# Designing a minibinder for a bacterial DUF5069 domain-containing protein

Target sequence: MKIPGLRSDYEQIGGLVYFGRMLDKIRLKAAGKLPADFYTGTADRTHFDARCCTFLHVAYDALTARVLQGGSDEEILQWCFEHGRRPSTDEIEIWNGFMTKRGWRDGGSPELAQAKRAAGLANRDDIQTWFDLHIAEEA

Starting binder sequence: GLSEEEEEKEENEKEFQRQMRRMAKQFYMLGEKQKKVARGELTPEEEKEFFLQAALTVKALVEILEKHEELNQ

Here is the predicted structure of the unmutated complex.
Amino acid sequence: MKIPGLRSDYEQIGGLVYFGRMLDKIRLKAAGKLPADFYTGTADRTHFDARCCTFLHVAYDALTARVLQGGSDEEILQWCFEHGRRPSTDEIEIWNGFMTKRGWRDGGSPELAQAKRAAGLANRDDIQTWFDLHIAEEA
Amino acid sequence: GLSEEEEEKEENEKEFQRQMRRMAKQFYMLGEKQKKVARGELTPEEEKEFFLQAALTVKALVEILEKHEELNQ
């Protein structure tokens, strides 16, 4: 099911995939509109919220507080650069490459296969990444 | 066709089934991490994160089940 106000993992802010979706989840959760089955935070360091915060060198709780003060996605990304770090163009390319391909012939592939089975999608050979699984689950 | 009330109940049931399939995925992922705990493959920090992740996943399931029960009253 599509969640109003939730962008796909592929949408970019400042050239970065996933960041916009992370902000959407923060906003939706604060408004009581994020269904309980959507994971947020950093309890699982392999989850994309944690990876994104690690990549930008920001604490998730600090980012959440900043998001709730308002402002545009671009202003919040600039805040991340000032309170964490600004990635180079090459680092952004590496981030996007890793994230968009996560689950394809990498350390995340076994878990993706099991997640597809649990979701009843084991026969969907077109789903080869976590980003694509999310699209299929939310369609 | 369905009345507005019947359409809402059908939509709530579809949402519940979608949530339950997603929760099944999350519990499967917990089970895989639990196997790593059993094999001694996690650091103390990673084990702490696993326990928190497990607690949050259970909490999410309870919230989903409580909402489903409420909507069917």

Every structure here, and every gain, loss or tie, is a computational estimate rather than a measurement.

## Contacts along both binder helices

Problem: Binder M23 rests against target D37, K33 forms a salt bridge with target D44, and A60 touches target A36. How does a candidate with M23→L, K33→Q and A60→I fare?

Solution: It ranks far worse than the start, which remains the running best. No reliable pose emerges. Losing the salt bridge or crowding target A36 could be responsible, but the substitutions cannot be separated.

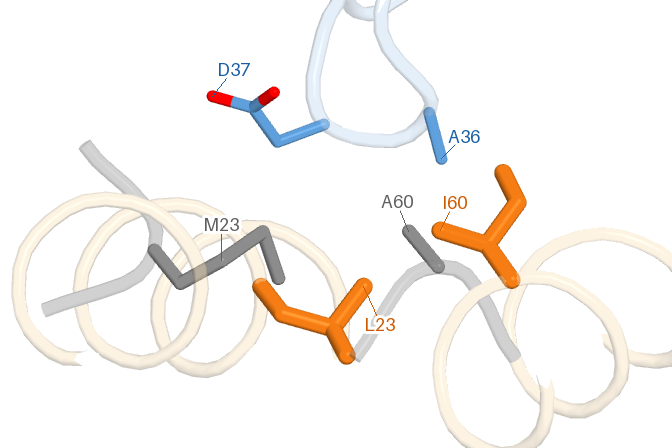
A60→I and M23→L beside target A36 and D37, with old side chains gray, new ones orange and target residues blue. Here and below, any dashes link polar atoms that lie close in one sampled model; only those that persist from model to model count as bonds in the text.

Problem: Binder R18 touches target M1 and pairs with target D37, binder R21 grazes target A118 and A119, and binder E46 pairs with target R45. What follows from R18→I, R21→L and E46→L?

Solution: The calculation disfavors this candidate and leaves its placement uncertain. Hydrophobic side chains cannot form salt bridges, which may explain the decline.

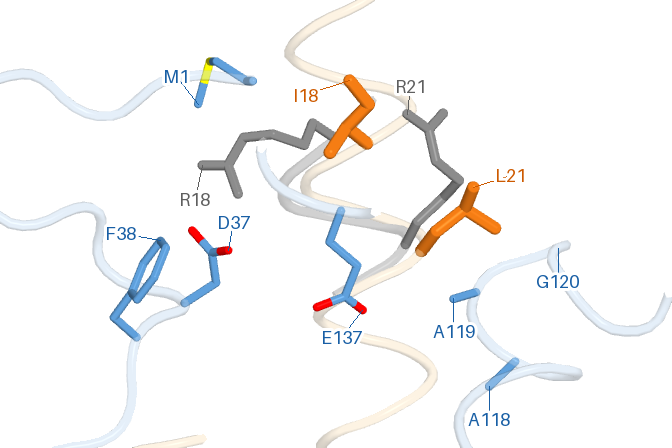
R18→I and R21→L near target M1, D37, A118 and A119.

## The patch around target W130

Problem: Binder K25, on helix 1, lies against target A115 and forms a salt bridge with target E137. What does K25→F do?

Solution: It outperforms the start in silico and becomes the running best. F25 contacts target E111, Q114, A115 and W130, while binder M29 loses touch with that tryptophan. A broad ring covering nonpolar atoms is apparently worth more here than the charge pair.

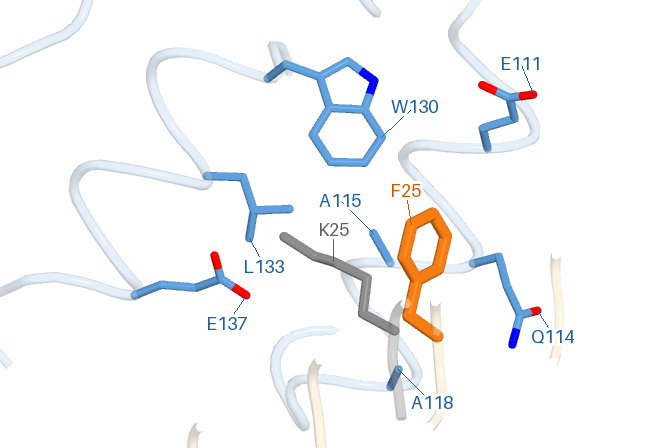
K25→F among target E111, Q114, A115, W130 and E137.

Problem: Binder R18 pairs with target D37, F25 covers the target's W130 patch, and E63 touches target A36. How do R18→Q, F25→R and E63→T compare?

Solution: The candidate ranks worse. Q18 touches target M1 and hydrogen-bonds to the backbone of target M1 and E137, while T63 keeps the old contact. R25 reaches target A115 and W130 and pairs with target E137, but misses target E111 and Q114. Reduced coverage or the lost salt bridge at position 18 could be the cost.

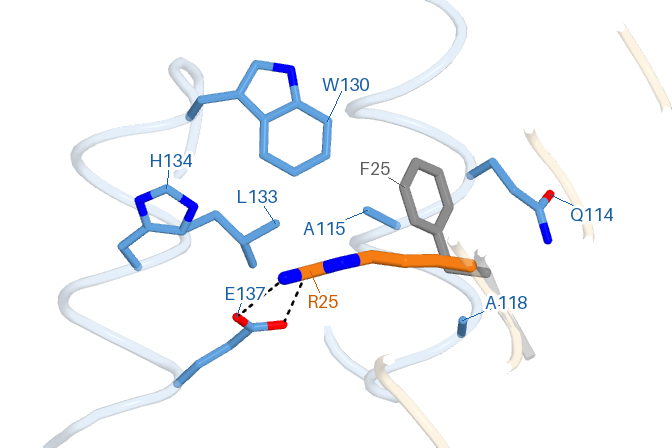
F25→R near target A115, W130 and E137.

## Helix 2 and the target loops

Problem: Binder E49 leans on target R45 and forms a salt bridge with it. What happens with E49→V?

Solution: The ranking is essentially unchanged, and the running best stays. V49 only brushes target A43, so the salt bridge seems dispensable at this stage.

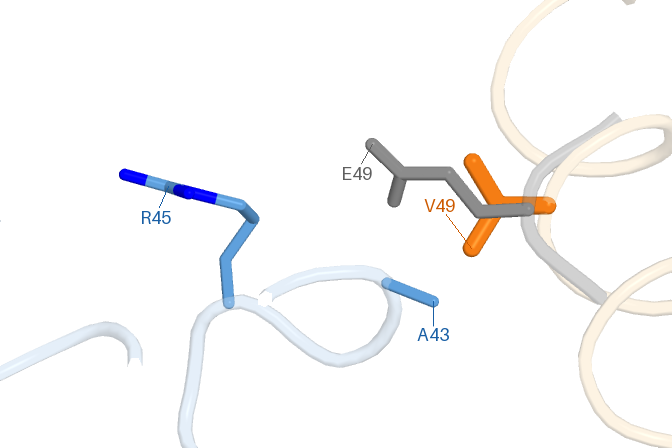
E49→V beside target A43 and R45.

Problem: Binder E45 has no stable partner, E49 pairs with target R45, and L52 touches target A43. What comes of E45→Q, E49→P and L52→W?

Solution: The calculation rates this about level, and it is not kept. Q45 and P49 graze target R45 and A43, respectively, while W52 finds no lasting contact. This stretch appears tolerant, even of proline, which usually strains a helix.

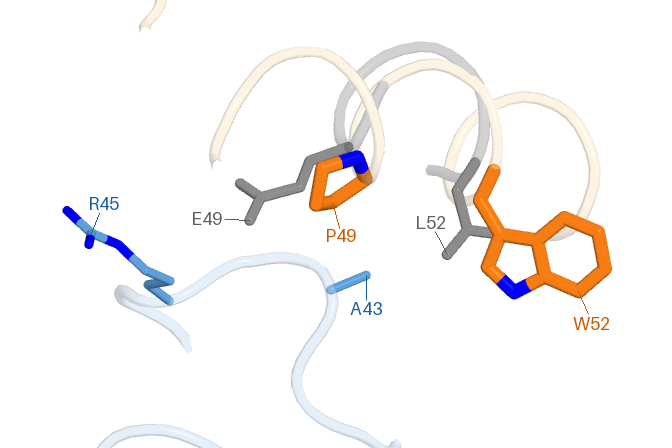
E49→P and L52→W near target A43 and R45.

Problem: Binder I64 sits against target A36 and D37. Where does I64→V rank?

Solution: It roughly ties with the running best, which stands. One carbon smaller, valine only skims both residues, suggesting that close packing here contributes little.

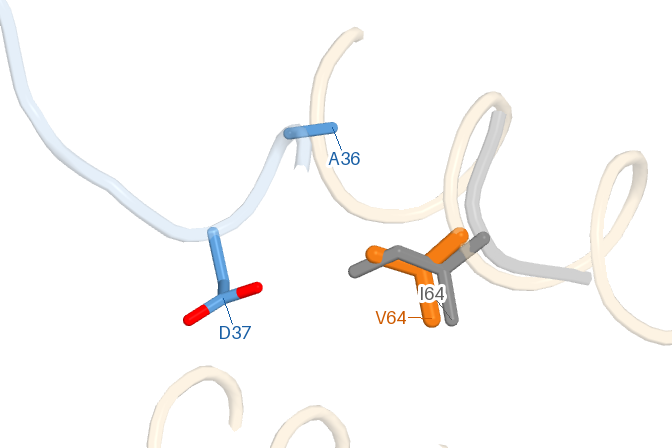
I64→V beside target A36 and D37.

## Helix 1 between target D37 and W130

Problem: Binder R22 touches target F38 and forms salt bridges with target D37, E137 and E138. Binder Q26 hydrogen-bonds to the target D37 backbone and touches target Y39, while L52 meets target A43. What do R22→I, Q26→R and L52→V do?

Solution: Performance in silico is about the same, so none is adopted. I22 touches only target D37, R26 preserves the glutamine's contacts, and V52 loosens against target A43. The contacts do not explain why losing those salt bridges costs so little, though the new arginine might offset the lost charge.

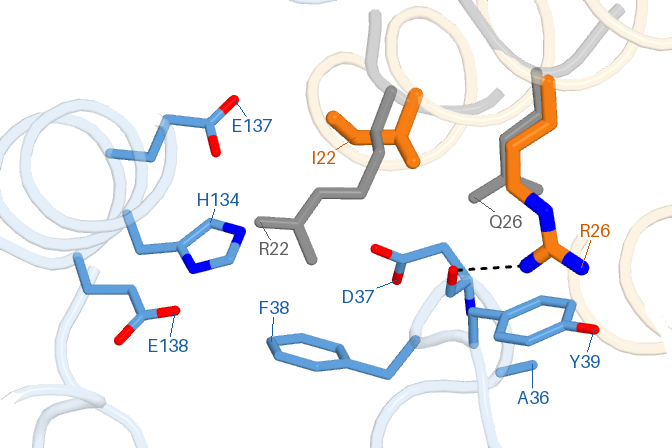
R22→I and Q26→R near target D37, F38, Y39, E137 and E138.

Problem: Binder M23 rests against target D37. How does M23→L fare alone?

Solution: It makes no appreciable difference and is set aside. Leucine keeps the contact, which suggests that the first candidate's drop involved K33→Q or A60→I, although the background differs.

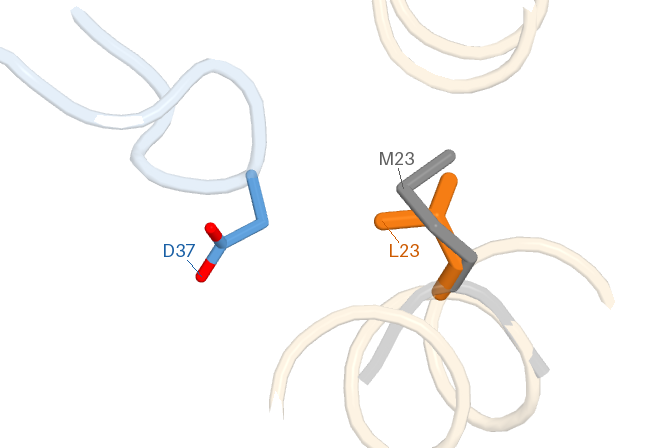
M23→L beside target D37.

Problem: Binder F25 covers the target's W130 patch, Y28 touches target Q114, and M29 touches target E111. What is the effect of F25→Y, Y28→F and M29→Q?

Solution: Neither favored nor disfavored, the candidate leaves the running best in place. Y25 retains target Q114, A115 and W130, F28 still touches target Q114, and Q29 hydrogen-bonds to it. Either aromatic ring seems acceptable at position 25.

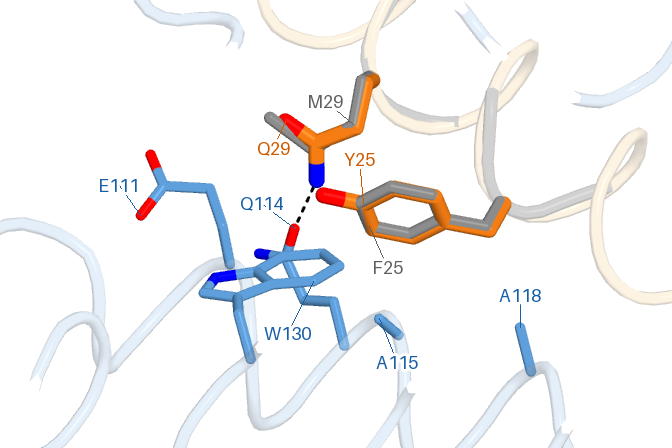
F25→Y and M29→Q among target E111, Q114, A115 and W130.

Problem: Binder R18 pairs with target D37, R22 with target D37, E137 and E138, and F25 covers the target's W130 patch. How do R18→K, R22→V and F25→E rank?

Solution: They underperform by a wide margin in silico. K18 keeps its salt bridge, V22 only touches target D37, and E25 merely grazes target Q114 and A118. Replacing the ring with a negative charge near target E111 and E137 is a plausible cause, though not an isolated one.

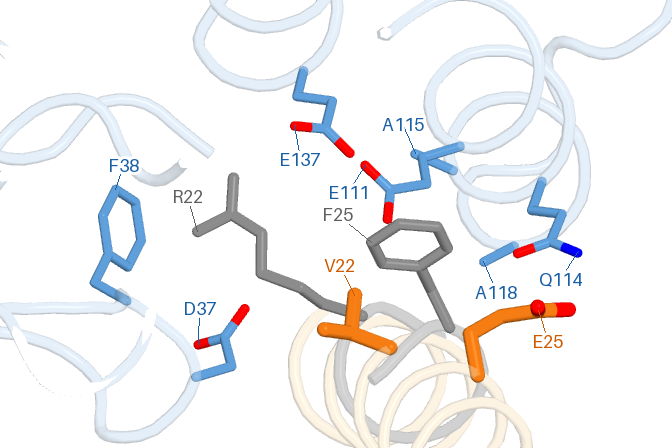
R22→V and F25→E near target D37, Q114, A118 and E137.

## The target's A43 loop and neighboring surfaces

Problem: Binder Q53, on helix 2, hydrogen-bonds to the backbone of target A43 and touches target D44. What does Q53→N change?

Solution: The calculation favors it, making this the running best. N53 keeps both interactions and also nestles against target A43. The shorter amide probably fits this loop more closely.

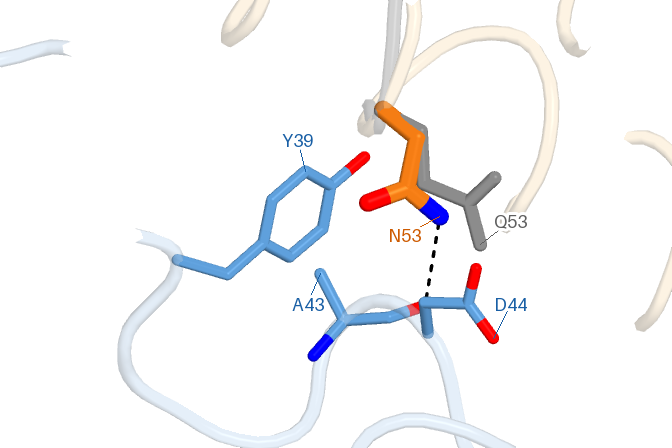
Q53→N beside target Y39, A43 and D44.

Problem: Binder F25 contacts target E111, Q114, A115 and W130. What does F25→R do by itself?

Solution: It ranks worse. R25 touches target A115 and pairs with target E137 but gives up the rest of the patch. As with the original lysine, a salt bridge seems a poor exchange for the ring's coverage.

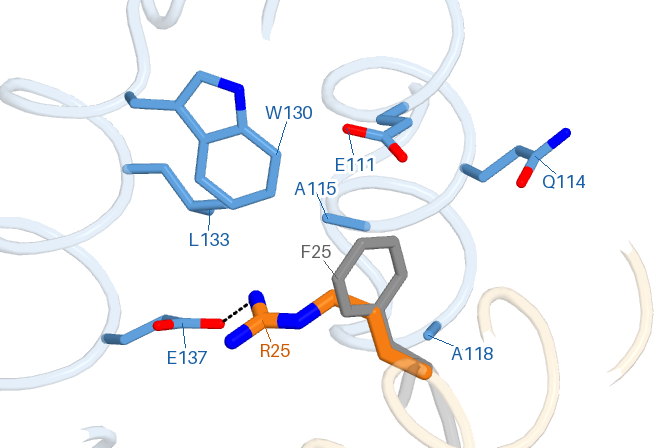
F25→R among target E111, Q114, A115, W130 and E137.

Problem: Binder E11 has no steady partner, R22 pairs with target D37, E137 and E138, and F25 covers the target's W130 patch. What results from E11→D, R22→Q and F25→A?

Solution: This candidate underperforms in silico. D11 remains unengaged, Q22 touches only target D37, and A25 only target Q114. Alanine is likely too small for the patch, although the lost salt bridges may contribute.

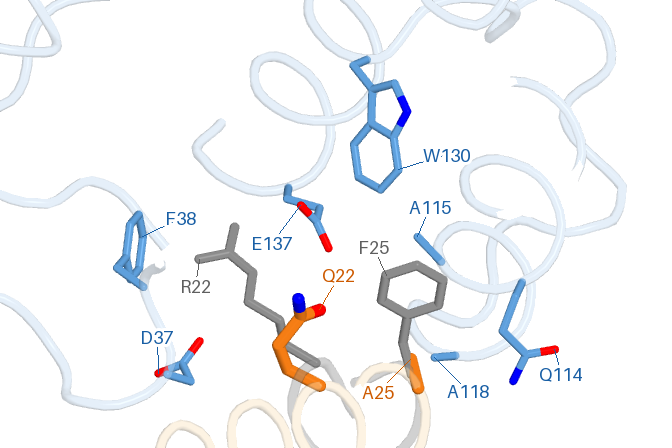
R22→Q and F25→A near target D37, Q114, W130 and E137.

Problem: Binder E49 now touches target A43 and D44 and holds target R45 through a salt bridge and a backbone hydrogen bond. Binder L56 grazes target A43, and I64 meets target A36 and D37. How do E49→L, L56→V and I64→V fare?

Solution: They are disfavored by the calculation. L49 simply leans on target R45, V56 loses contact, and V64 loosens. Binder N53 also loses its hydrogen bond to target A43, so substitutions around it may weaken its hold on the loop.

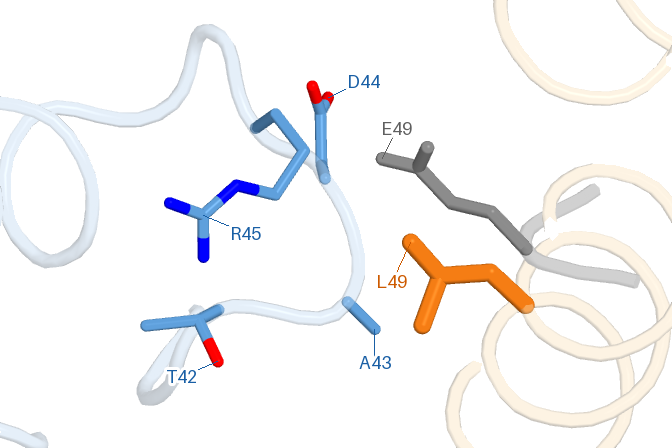
E49→L beside target A43, D44 and R45.

## Around target M1, D37 and W130

Problem: Binder E15 lies near the like charge of target D37, Y28 touches target Q114, and L56 grazes target A43. What happens with E15→Y, Y28→R and L56→F?

Solution: The candidate ranks far worse. Y15 reaches target M1 and P35, and F56 reaches target Y39, but R28 has no stable partner. Binder R18 also loses its salt bridge to target D37. These losses may outweigh the added aromatic contacts.

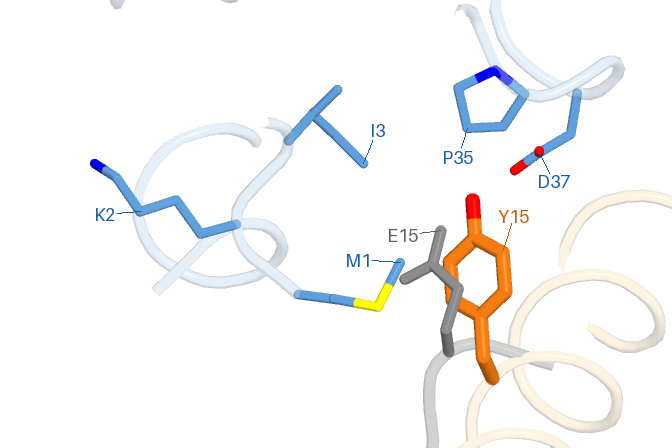
E15→Y near target M1, P35 and D37.

Problem: Binder E15 sits near target D37, Q26 hydrogen-bonds to that residue's backbone and touches target Y39, and K59 has no lasting contact. Where do E15→D, Q26→R and K59→E rank?

Solution: Together they rank better, and all enter the running best. D15 only brushes target M1, R26 keeps the hydrogen bond and lies against target D37, and E59 stays free. Binder R18 gains contact with target F38 and E137, while binder Q19 loses its hydrogen bond to target D37. Less repulsion and more positive charge near that aspartate may help, but no single substitution can be credited.

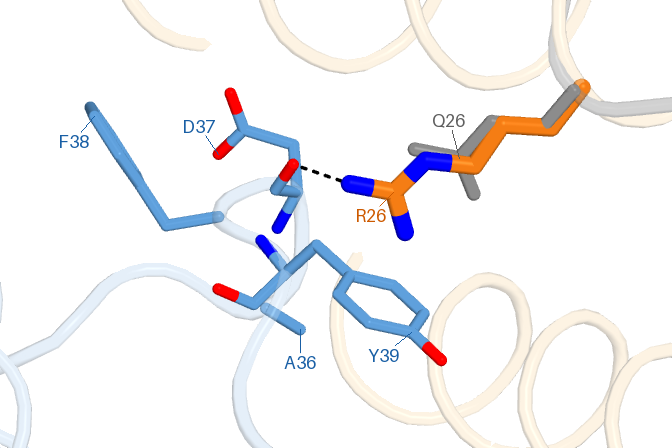
Q26→R beside target D37, F38 and Y39.

Problem: Binder Q19 rests against target D37. What does Q19→N do?

Solution: The calculation strongly disfavors it. N19 still touches target D37, but binder R18 loses its salt bridge there and its contacts with target F38 and E137. The shorter side chain may shift how helix 1 sits, harming a neighbor's interactions.

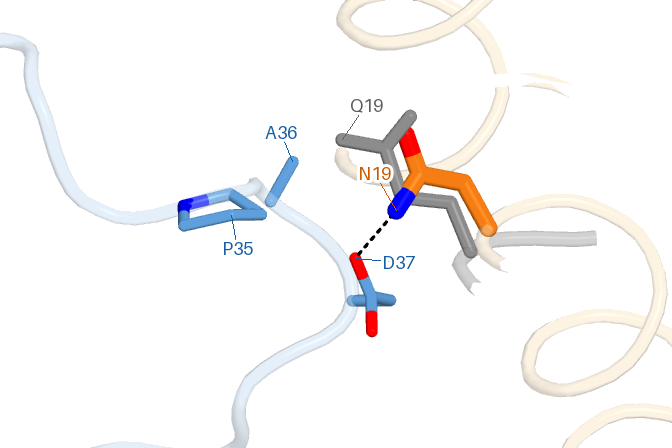
Q19→N near target P35, A36 and D37.

Problem: Binder F25 still contacts target E111, Q114, A115 and W130. How does F25→R fare in this background?

Solution: It ranks far worse, so phenylalanine stays. R25 touches target A115 and W130 and pairs with target E137, but misses target E111 and Q114. Binder R21 also loses a hydrogen bond to the target A118 backbone. Arginine again appears unable to replace the ring's fit.

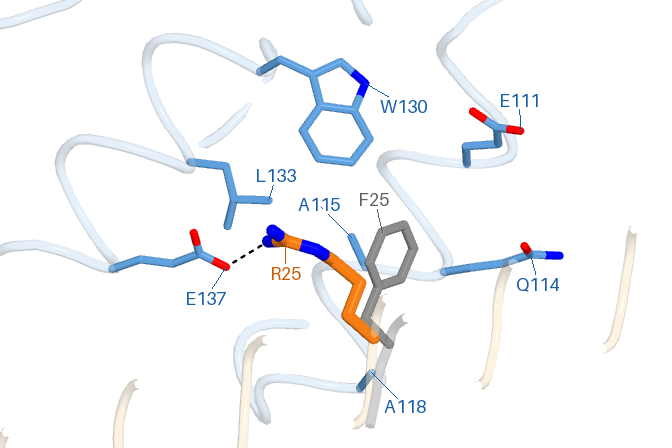
F25→R near target E111, Q114, A115, W130 and E137.

## What this target wants from a binder

The overall best carries E15→D, K25→F, Q26→R, Q53→N and K59→E. It ranks far better than the start and has a confidently predicted interface.

Final binder sequence: GLSEEEEEKEENEKDFQRQMRRMAFRFYMLGEKQKKVARGELTPEEEKEFFLNAALTVEALVEILEKHEELNQ

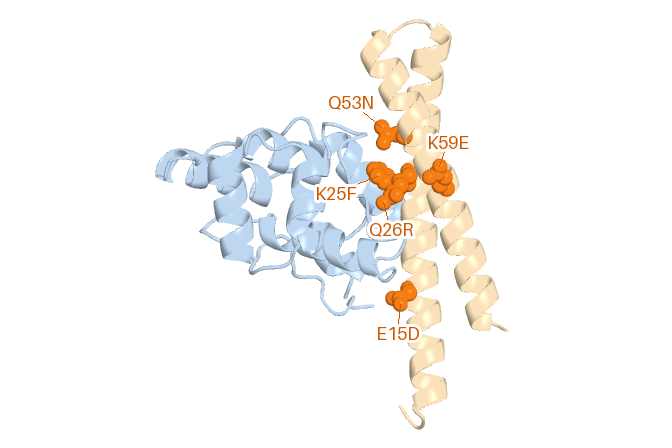
The whole final complex, with the target pale blue, the binder pale orange and side chains that differ from the start as orange spheres.

Most clearly, the predictions favor an aromatic ring at binder position 25, against target Q114, A115 and W130. Phenylalanine outperforms lysine and arginine, tyrosine appears tolerated, and candidates containing alanine or glutamate rank worse.

Around target D37, they favor basic and polar side chains on helix 1. Binder R18 and R22 supply salt bridges, R26 hydrogen-bonds to the backbone, and position 19 needs glutamine rather than asparagine. The case for R22 is less firm, since one candidate replaces it without penalty.

On helix 2, they favor a short amide, N53, against target A43 and D44. Binder positions 49, 52 and 64 tolerate changes before N53 arrives, but the later candidate that disturbs its contacts underperforms.

The predictions argue against removing the ring at position 25, shortening Q19, or making substitutions that dislodge R18 or N53 from their target partners.